User: The target is Lectin-33A from Drosophila busckii, and the binder is a 65-residue minibinder.

Target sequence: MYRFLCFLAILSLFSGLEAGCPPYFSRVGPKCYHVSLEKVNWFVADRRCRAMNATLMVFENETDREHTTDLLIKRDVPFNNDWRDAVWIGGNTLGLPREFVLSNDGGALPFTPWLPGEPNSKDEECIDYFRRAEKFGYNDAPCLSLFPFVCQTKALSKV

Starting binder sequence: LNIDTSNPRVRRALARLFDRLQRRYYAYADAYEAAEDAGDDDRAEAIDRIMRSLSKQITAVYLLL

Backbone model:
Amino acid sequence: MYRFLCFLAILSLFSGLEAGCPPYFSRVGPKCYHVSLEKVNWFVADRRCRAMNATLMVFENETDREHTTDLLIKRDVPFNNDWRDAVWIGGNTLGLPREFVLSNDGGALPFTPWLPGEPNSKDEECIDYFRRAEKFGYNDAPCLSLFPFVCQTKALSKV
Amino acid sequence: LNIDTSNPRVRRALARLFDRLQRRYYAYADAYEAAEDAGDDDRAEAIDRIMRSLSKQITAVYLLL
């Protein structure tokens, strides 16, 4: 009797469900993140995240942007070469008249921290995220550019 | 066009086309860089037009998938 209960408790301690994130994801508040340093186009990044039952990263608000950026820096994501050091964001205008929407469901982006002067090009239908001078923000980018990507999913609450 | 995108065989063919178009795009991107490095502006411009066409085709296939 007690060995069965101890065994269930031990299995629960090693379960990713109690940590609130899937394997290979790190928690930041209510979300889990998987960082990939492999440079791929937006379409490949989207496919990779969906294969992990996740979606490309988007920010919910300024606090989320700040905390998530701190994680990315700690994971060695480079942000020191202007637009050349960017990461993909889970939004685009594909199939729409210049309306930026969430790639997962076509809904409104919850938060749009555009860099000054962005978005500025009709031919740039995807969103990336990089540091220009002292400021981080979103930028419209060619979807076939090659960047690292970040997958997100909701963190599970402990009961 | 009368493409039945709910058909699994059609969807697999679109996925293969999607992947082929991307490979072609990056092969031309390499050729574009080589033409720029050689100072061959006419060749670079011709390749750029091909790459823009491929980009539109890739987007069109993505929207069907």

What is the site like, and how does the binder sit on it?

Expert: The target offers a hydrophobic surface made of helical residues W42 and F43 and loop residues including L94, L144 and L146, with polar groups such as N41, D46 and R47 alongside. The binder's first helix presents F18, D19, Q22, Y25 and Y26, and its second presents I58, T59, Y62 and L63. Every structure and every verdict on binding here comes from computation, not experiment. Each candidate is built from and compared with the best design so far, called the reference.

User: What happens with Y26V and L63N together?

Expert: This candidate scores far below the starting design. In the first helix, binder Y26 hydrogen-bonds to target N41 and the backbone of L144, and lies against L144 and L146. In the second, binder L63 covers target L94 and G95. After the substitutions, the binder cannot be placed reliably. Valine lacks tyrosine's reach and hydroxyl, and asparagine is more polar than leucine, so either change could be responsible.

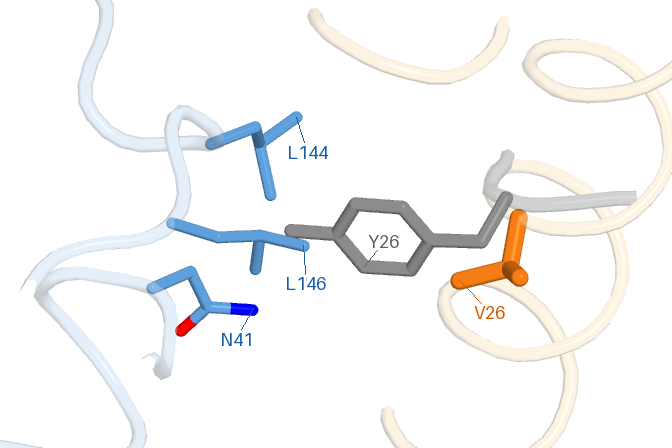
Y26V near target N41, L144 and L146, with the candidate overlaid on the earlier pose, the old side chain in gray, the new in orange and target residues in blue. Dashes in these pictures mark polar contacts in a single prediction; a bond that most other predictions lack is treated as absent in the text.

User: And Y25E on its own?

Expert: It is computed to be strongly unfavorable, so the starting design remains the reference. Binder Y25, in the first helix, rests against target L144, whereas the glutamate version has no dependable docked arrangement. A likely reason is that a charged carboxylate makes a poor cover for a leucine side chain.

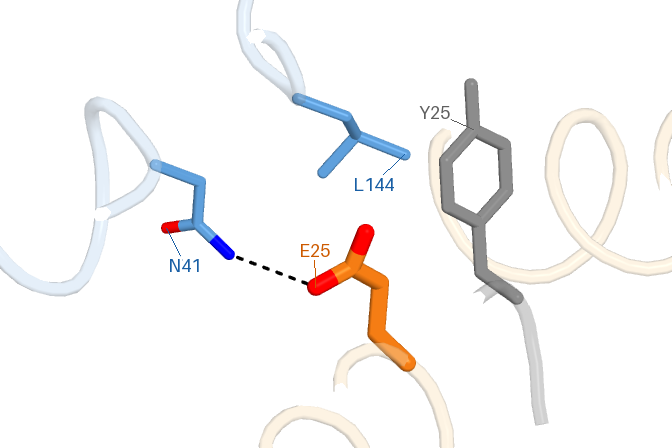
Y25E shown with target N41 and L144.

User: How does the pair A15Y and S55F fare?

Expert: It scores above the reference, and both substitutions are carried forward. In the first helix, binder A15 has no lasting contact, while Y15 lies against target R47. In the second, binder S55 only grazes target L144, while F55 nestles against F43, C143 and L144. The phenyl ring plausibly fills hydrophobic space that serine leaves open, though this candidate cannot divide the credit between the substitutions.

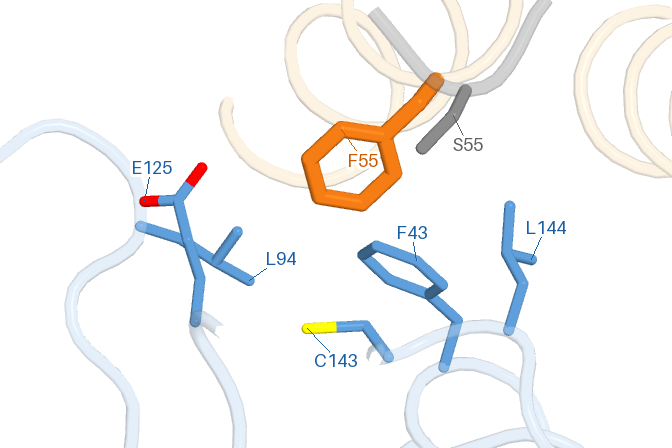
S55F among target F43, L94, E125, C143 and L144.

User: What about Y15I with D19E?

Expert: The result is about level with the reference, and neither is kept. Binder I15 contacts target R47 much as the tyrosine does. Binder D19 forms a salt bridge with that arginine, but the longer E19 finds no stable partner despite having the same charge. Meanwhile, binder F18 picks up contact with target R47, which may offset the loss.

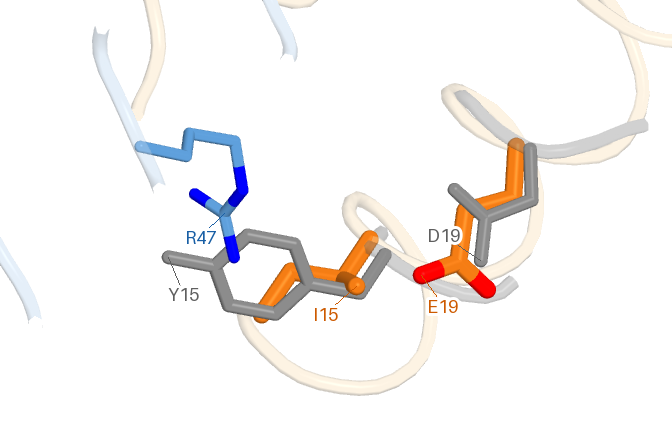
Y15I and D19E beside target R47.

User: What does Y62N do in the second helix?

Expert: It scores far below the reference and is dropped. In the reference, binder Y62 lies across target W42, F43 and L94 and hydrogen-bonds to D46. Asparagine retains only the F43 contact, and binder I58 also loses its contact with target L144. A small polar amide appears unable to stand in for a broad ring on this hydrophobic surface.

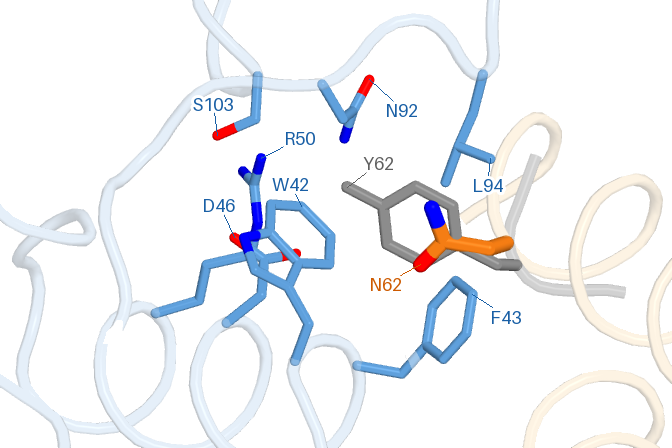
Y62N with target W42, F43, D46, R50, N92, L94 and S103.

User: How does F18L compare?

Expert: It is computed to be roughly neutral, so the phenylalanine stays. Binder F18, in the first helix, leans on target F43, while leucine makes no persistent contact. That this costs so little suggests the ring contributes little at this position.

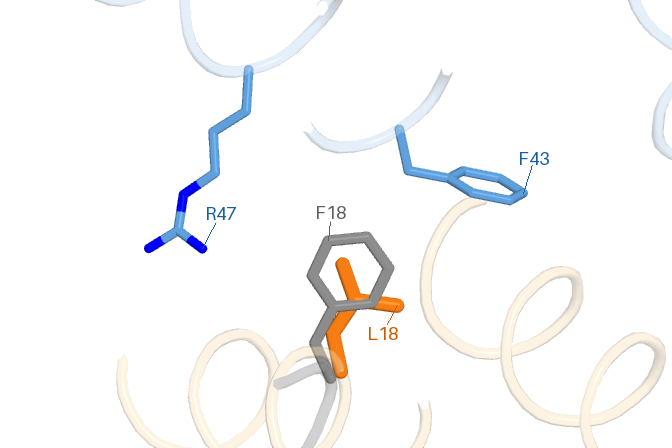
F18L near target F43 and R47.

User: What comes of R52K?

Expert: The candidate scores about the same, leaving the reference unchanged. Binder R52, in the second helix, forms a salt bridge with D123 in a target loop. Lysine keeps the positive charge but only brushes that aspartate. The bridge may be worth little, as is common when water competes for charged groups.

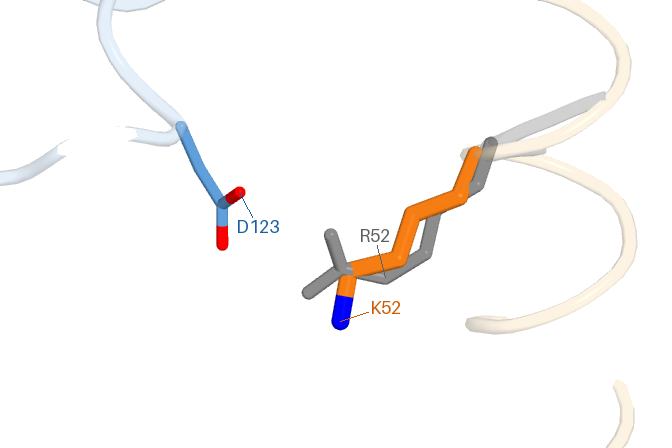
R52K opposite target D123.

User: And Q22Y combined with T59F?

Expert: Together they are computed to be highly unfavorable, and both are discarded. Binder Q22, in the first helix, hydrogen-bonds to target N41, and binder T59, in the second, sits against target L94. With both enlarged, the prediction settles on no trustworthy placement. Crowding by an aromatic ring is a reasonable guess, but it cannot be pinned on either position.

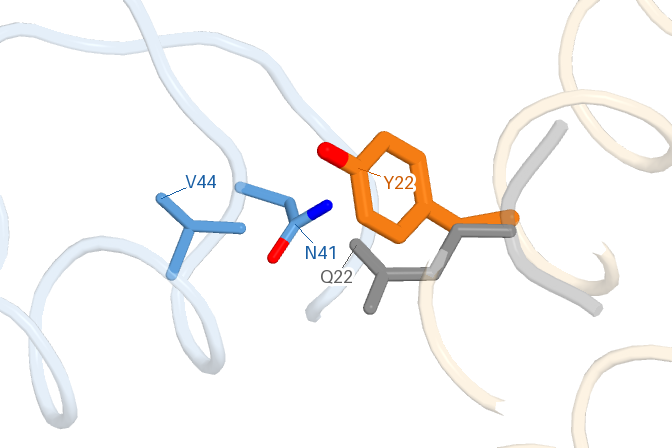
Q22Y alongside target N41 and V44.

User: What is the effect of F18M?

Expert: It scores above the reference and is carried forward. Binder F18 touches target F43, whereas M18 has no consistent contact, and the hydrogen bond from binder Y62 to target D46 disappears too. The contacts do not explain the gain, especially since leucine gives up the same F43 contact without any benefit.

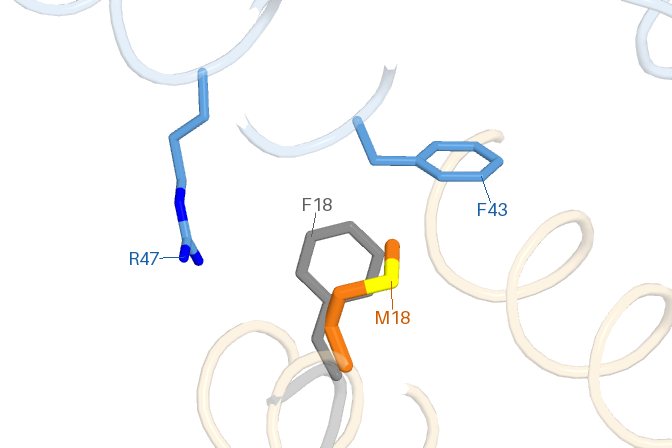
F18M near target F43 and R47.

User: How about R52N?

Expert: This one comes out level with the reference, so arginine remains. The salt bridge from binder R52 to target D123 goes, and the shorter, uncharged asparagine makes no regular contact in its place. Together with the lysine result, this suggests that predicted binding depends little on that charge pair.

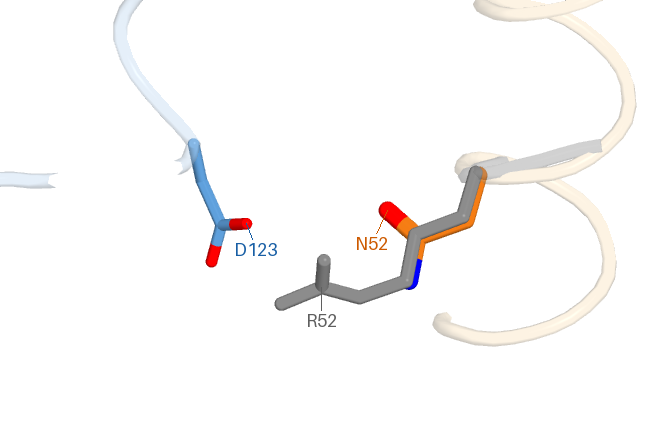
R52N opposite target D123.

User: What happens with Q22A?

Expert: The substitution is computed to be favorable, and this candidate becomes the reference. Binder Q22 gives up its hydrogen bond to target N41, and alanine only skims N41 and L144. Elsewhere, binder M18 now meets target F43, and binder L63 gains contact with target G95. A smaller side chain may let the helices settle more snugly, outweighing the lost bond. That would also fit the result for tyrosine here, although T59F clouds that comparison.

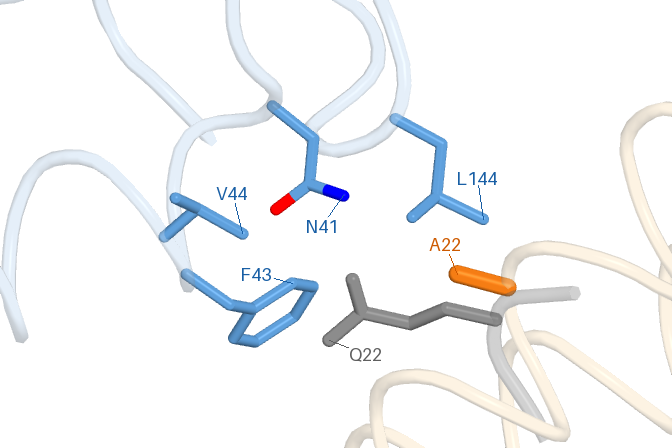
Q22A with target N41, F43, V44 and L144.

User: Where does T59V land?

Expert: It scores on a par with the reference and is not adopted. Binder T59 and V59 both rest on target L94. The two side chains have a similar branched shape, with a methyl replacing the hydroxyl, so the hydroxyl seems unimportant to this contact.

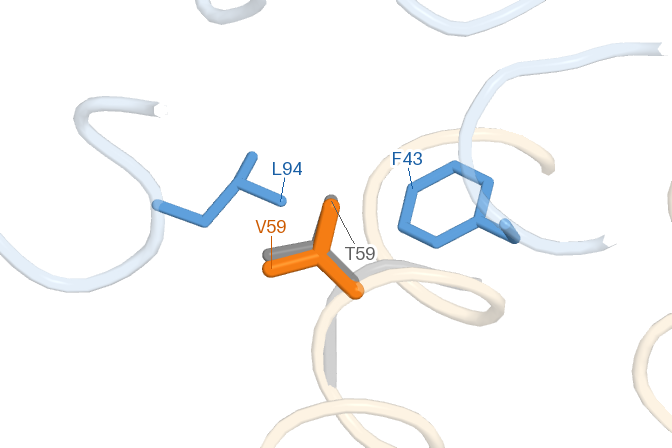
T59V beside target F43 and L94.

User: What does Y62K give?

Expert: It gives a candidate that scores far below the reference, so tyrosine stays. Binder Y62 covers target W42, F43 and L94, but with lysine there is no credible bound arrangement to inspect. Lysine is long, yet it is charged and has no flat face. As with asparagine, losing the ring is the probable cause.

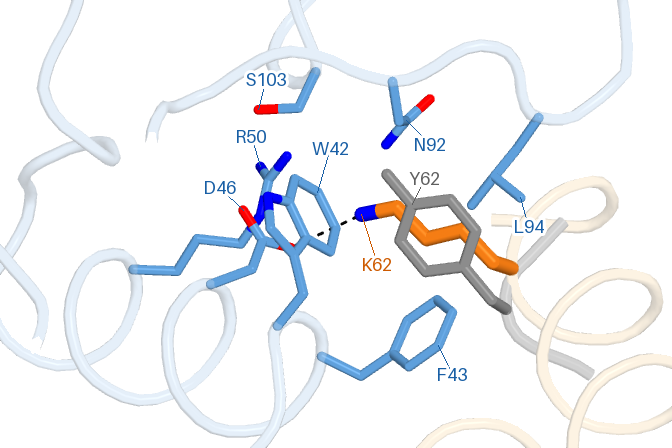
Y62K with target W42, F43, D46, R50, N92, L94 and S103.

User: And Y62W at the same position?

Expert: It is computed to be about neutral, and the reference stands. Like tyrosine, binder W62 spans target W42, F43 and L94. It adds a hydrogen bond to target D46, while binder L63 loses contact with target G95. Across the variants at this position, a large aromatic face looks like the requirement, and either ring supplies it.

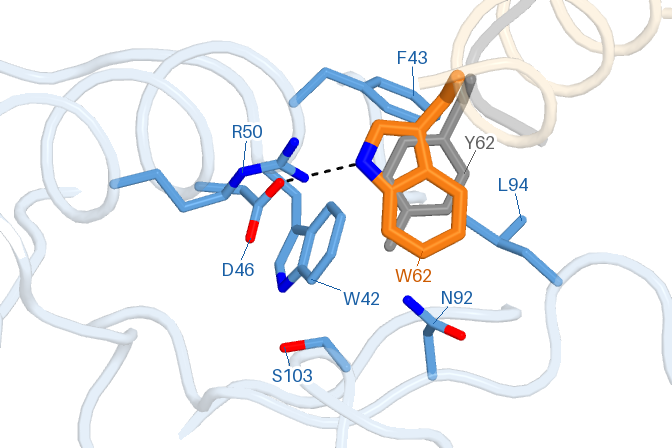
Y62W with target W42, F43, D46, R50, N92, L94 and S103.

User: How do F55V and L63I do together?

Expert: The pair scores below the reference and is set aside. Binder F55 reaches target F43, C143 and L144, whereas valine makes only glancing contact with L144. Binder I63 preserves the contact that leucine makes with target G95. The contacts point toward the lost ring at position 55, though neither substitution is tested alone.

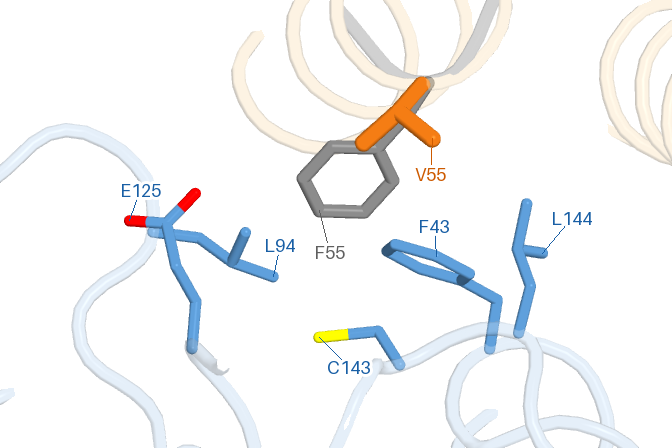
F55V among target F43, L94, E125, C143 and L144.

User: What about Y15K with D19N?

Expert: This combination is computed to be unfavorable, so neither is kept. Binder K15 still lies along target R47, as tyrosine does, while the salt bridge from binder D19 to that arginine becomes a hydrogen bond from N19. Removing a negative charge and adding a positive one beside an arginine probably makes a poorer electrostatic match, but their separate effects are unknown.

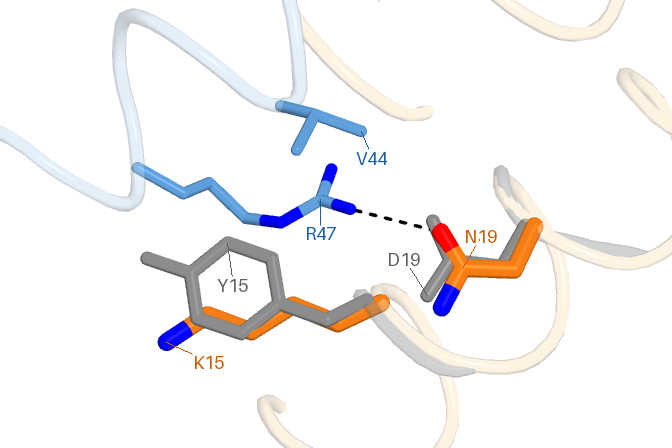
D19N and Y15K near target V44 and R47.

User: And Y15E alone?

Expert: It scores about even with the reference, which keeps its tyrosine. Binder E15 lies against target R47 just as Y15 does, with no salt bridge predicted despite the opposite charges. Position 15 therefore seems not to need a ring, which hints, without proving it, that S55F matters more in the earlier pairing with A15Y.

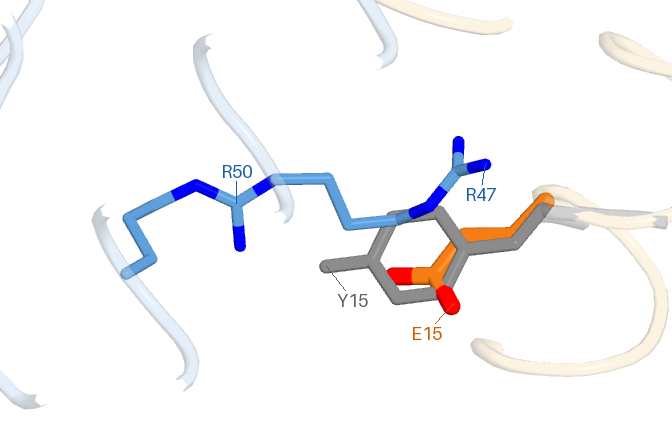
Y15E beside target R47 and R50.

User: Which design is the best overall?

Expert: It is the reference carrying A15Y, F18M, Q22A and S55F. It scores far above the starting design, and its interface is predicted with confidence.

Final binder sequence: LNIDTSNPRVRRALYRLMDRLARRYYAYADAYEAAEDAGDDDRAEAIDRIMRSLFKQITAVYLLL

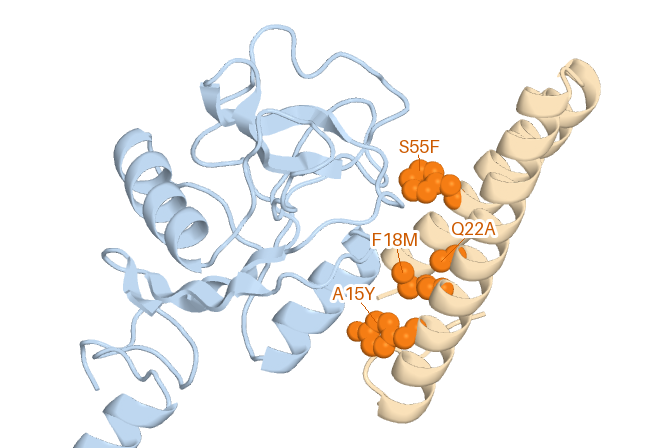
The whole final complex, with the target in pale blue, the binder in pale orange and the side chains that differ from the start as orange spheres.

User: So what does this target want from a binder?

Expert: The predictions favor broad hydrophobic coverage of target W42, F43, L94 and L144. The clearest cases are a large aromatic residue, tyrosine or tryptophan, at binder position 62, and tyrosine over glutamate at 25, against target L144. Paired substitutions also support binder F55, over target F43, C143 and L144, and binder Y26, with its hydrogen bonds to target N41 and the L144 backbone. Binder I58 and L63 extend the modelled contact surface, though neither is changed on its own.

Around that core, the predictions favor a small alanine at binder position 22 and methionine at 18, and they accept threonine or valine at 59. Near target R47, binder D19 supplies a salt bridge, while position 15 tolerates varied side chains. The bridge from binder R52 to target D123 appears dispensable.

The predictions disfavor replacing the binder's rings at 25 or 62 with the charged or small polar residues tried. Less certainly, because the evidence comes from pairs, they also disfavor shrinking 26 or 55, making 63 polar, putting bulky rings at 22 and 59, and shifting the binder's charge toward positive beside target R47.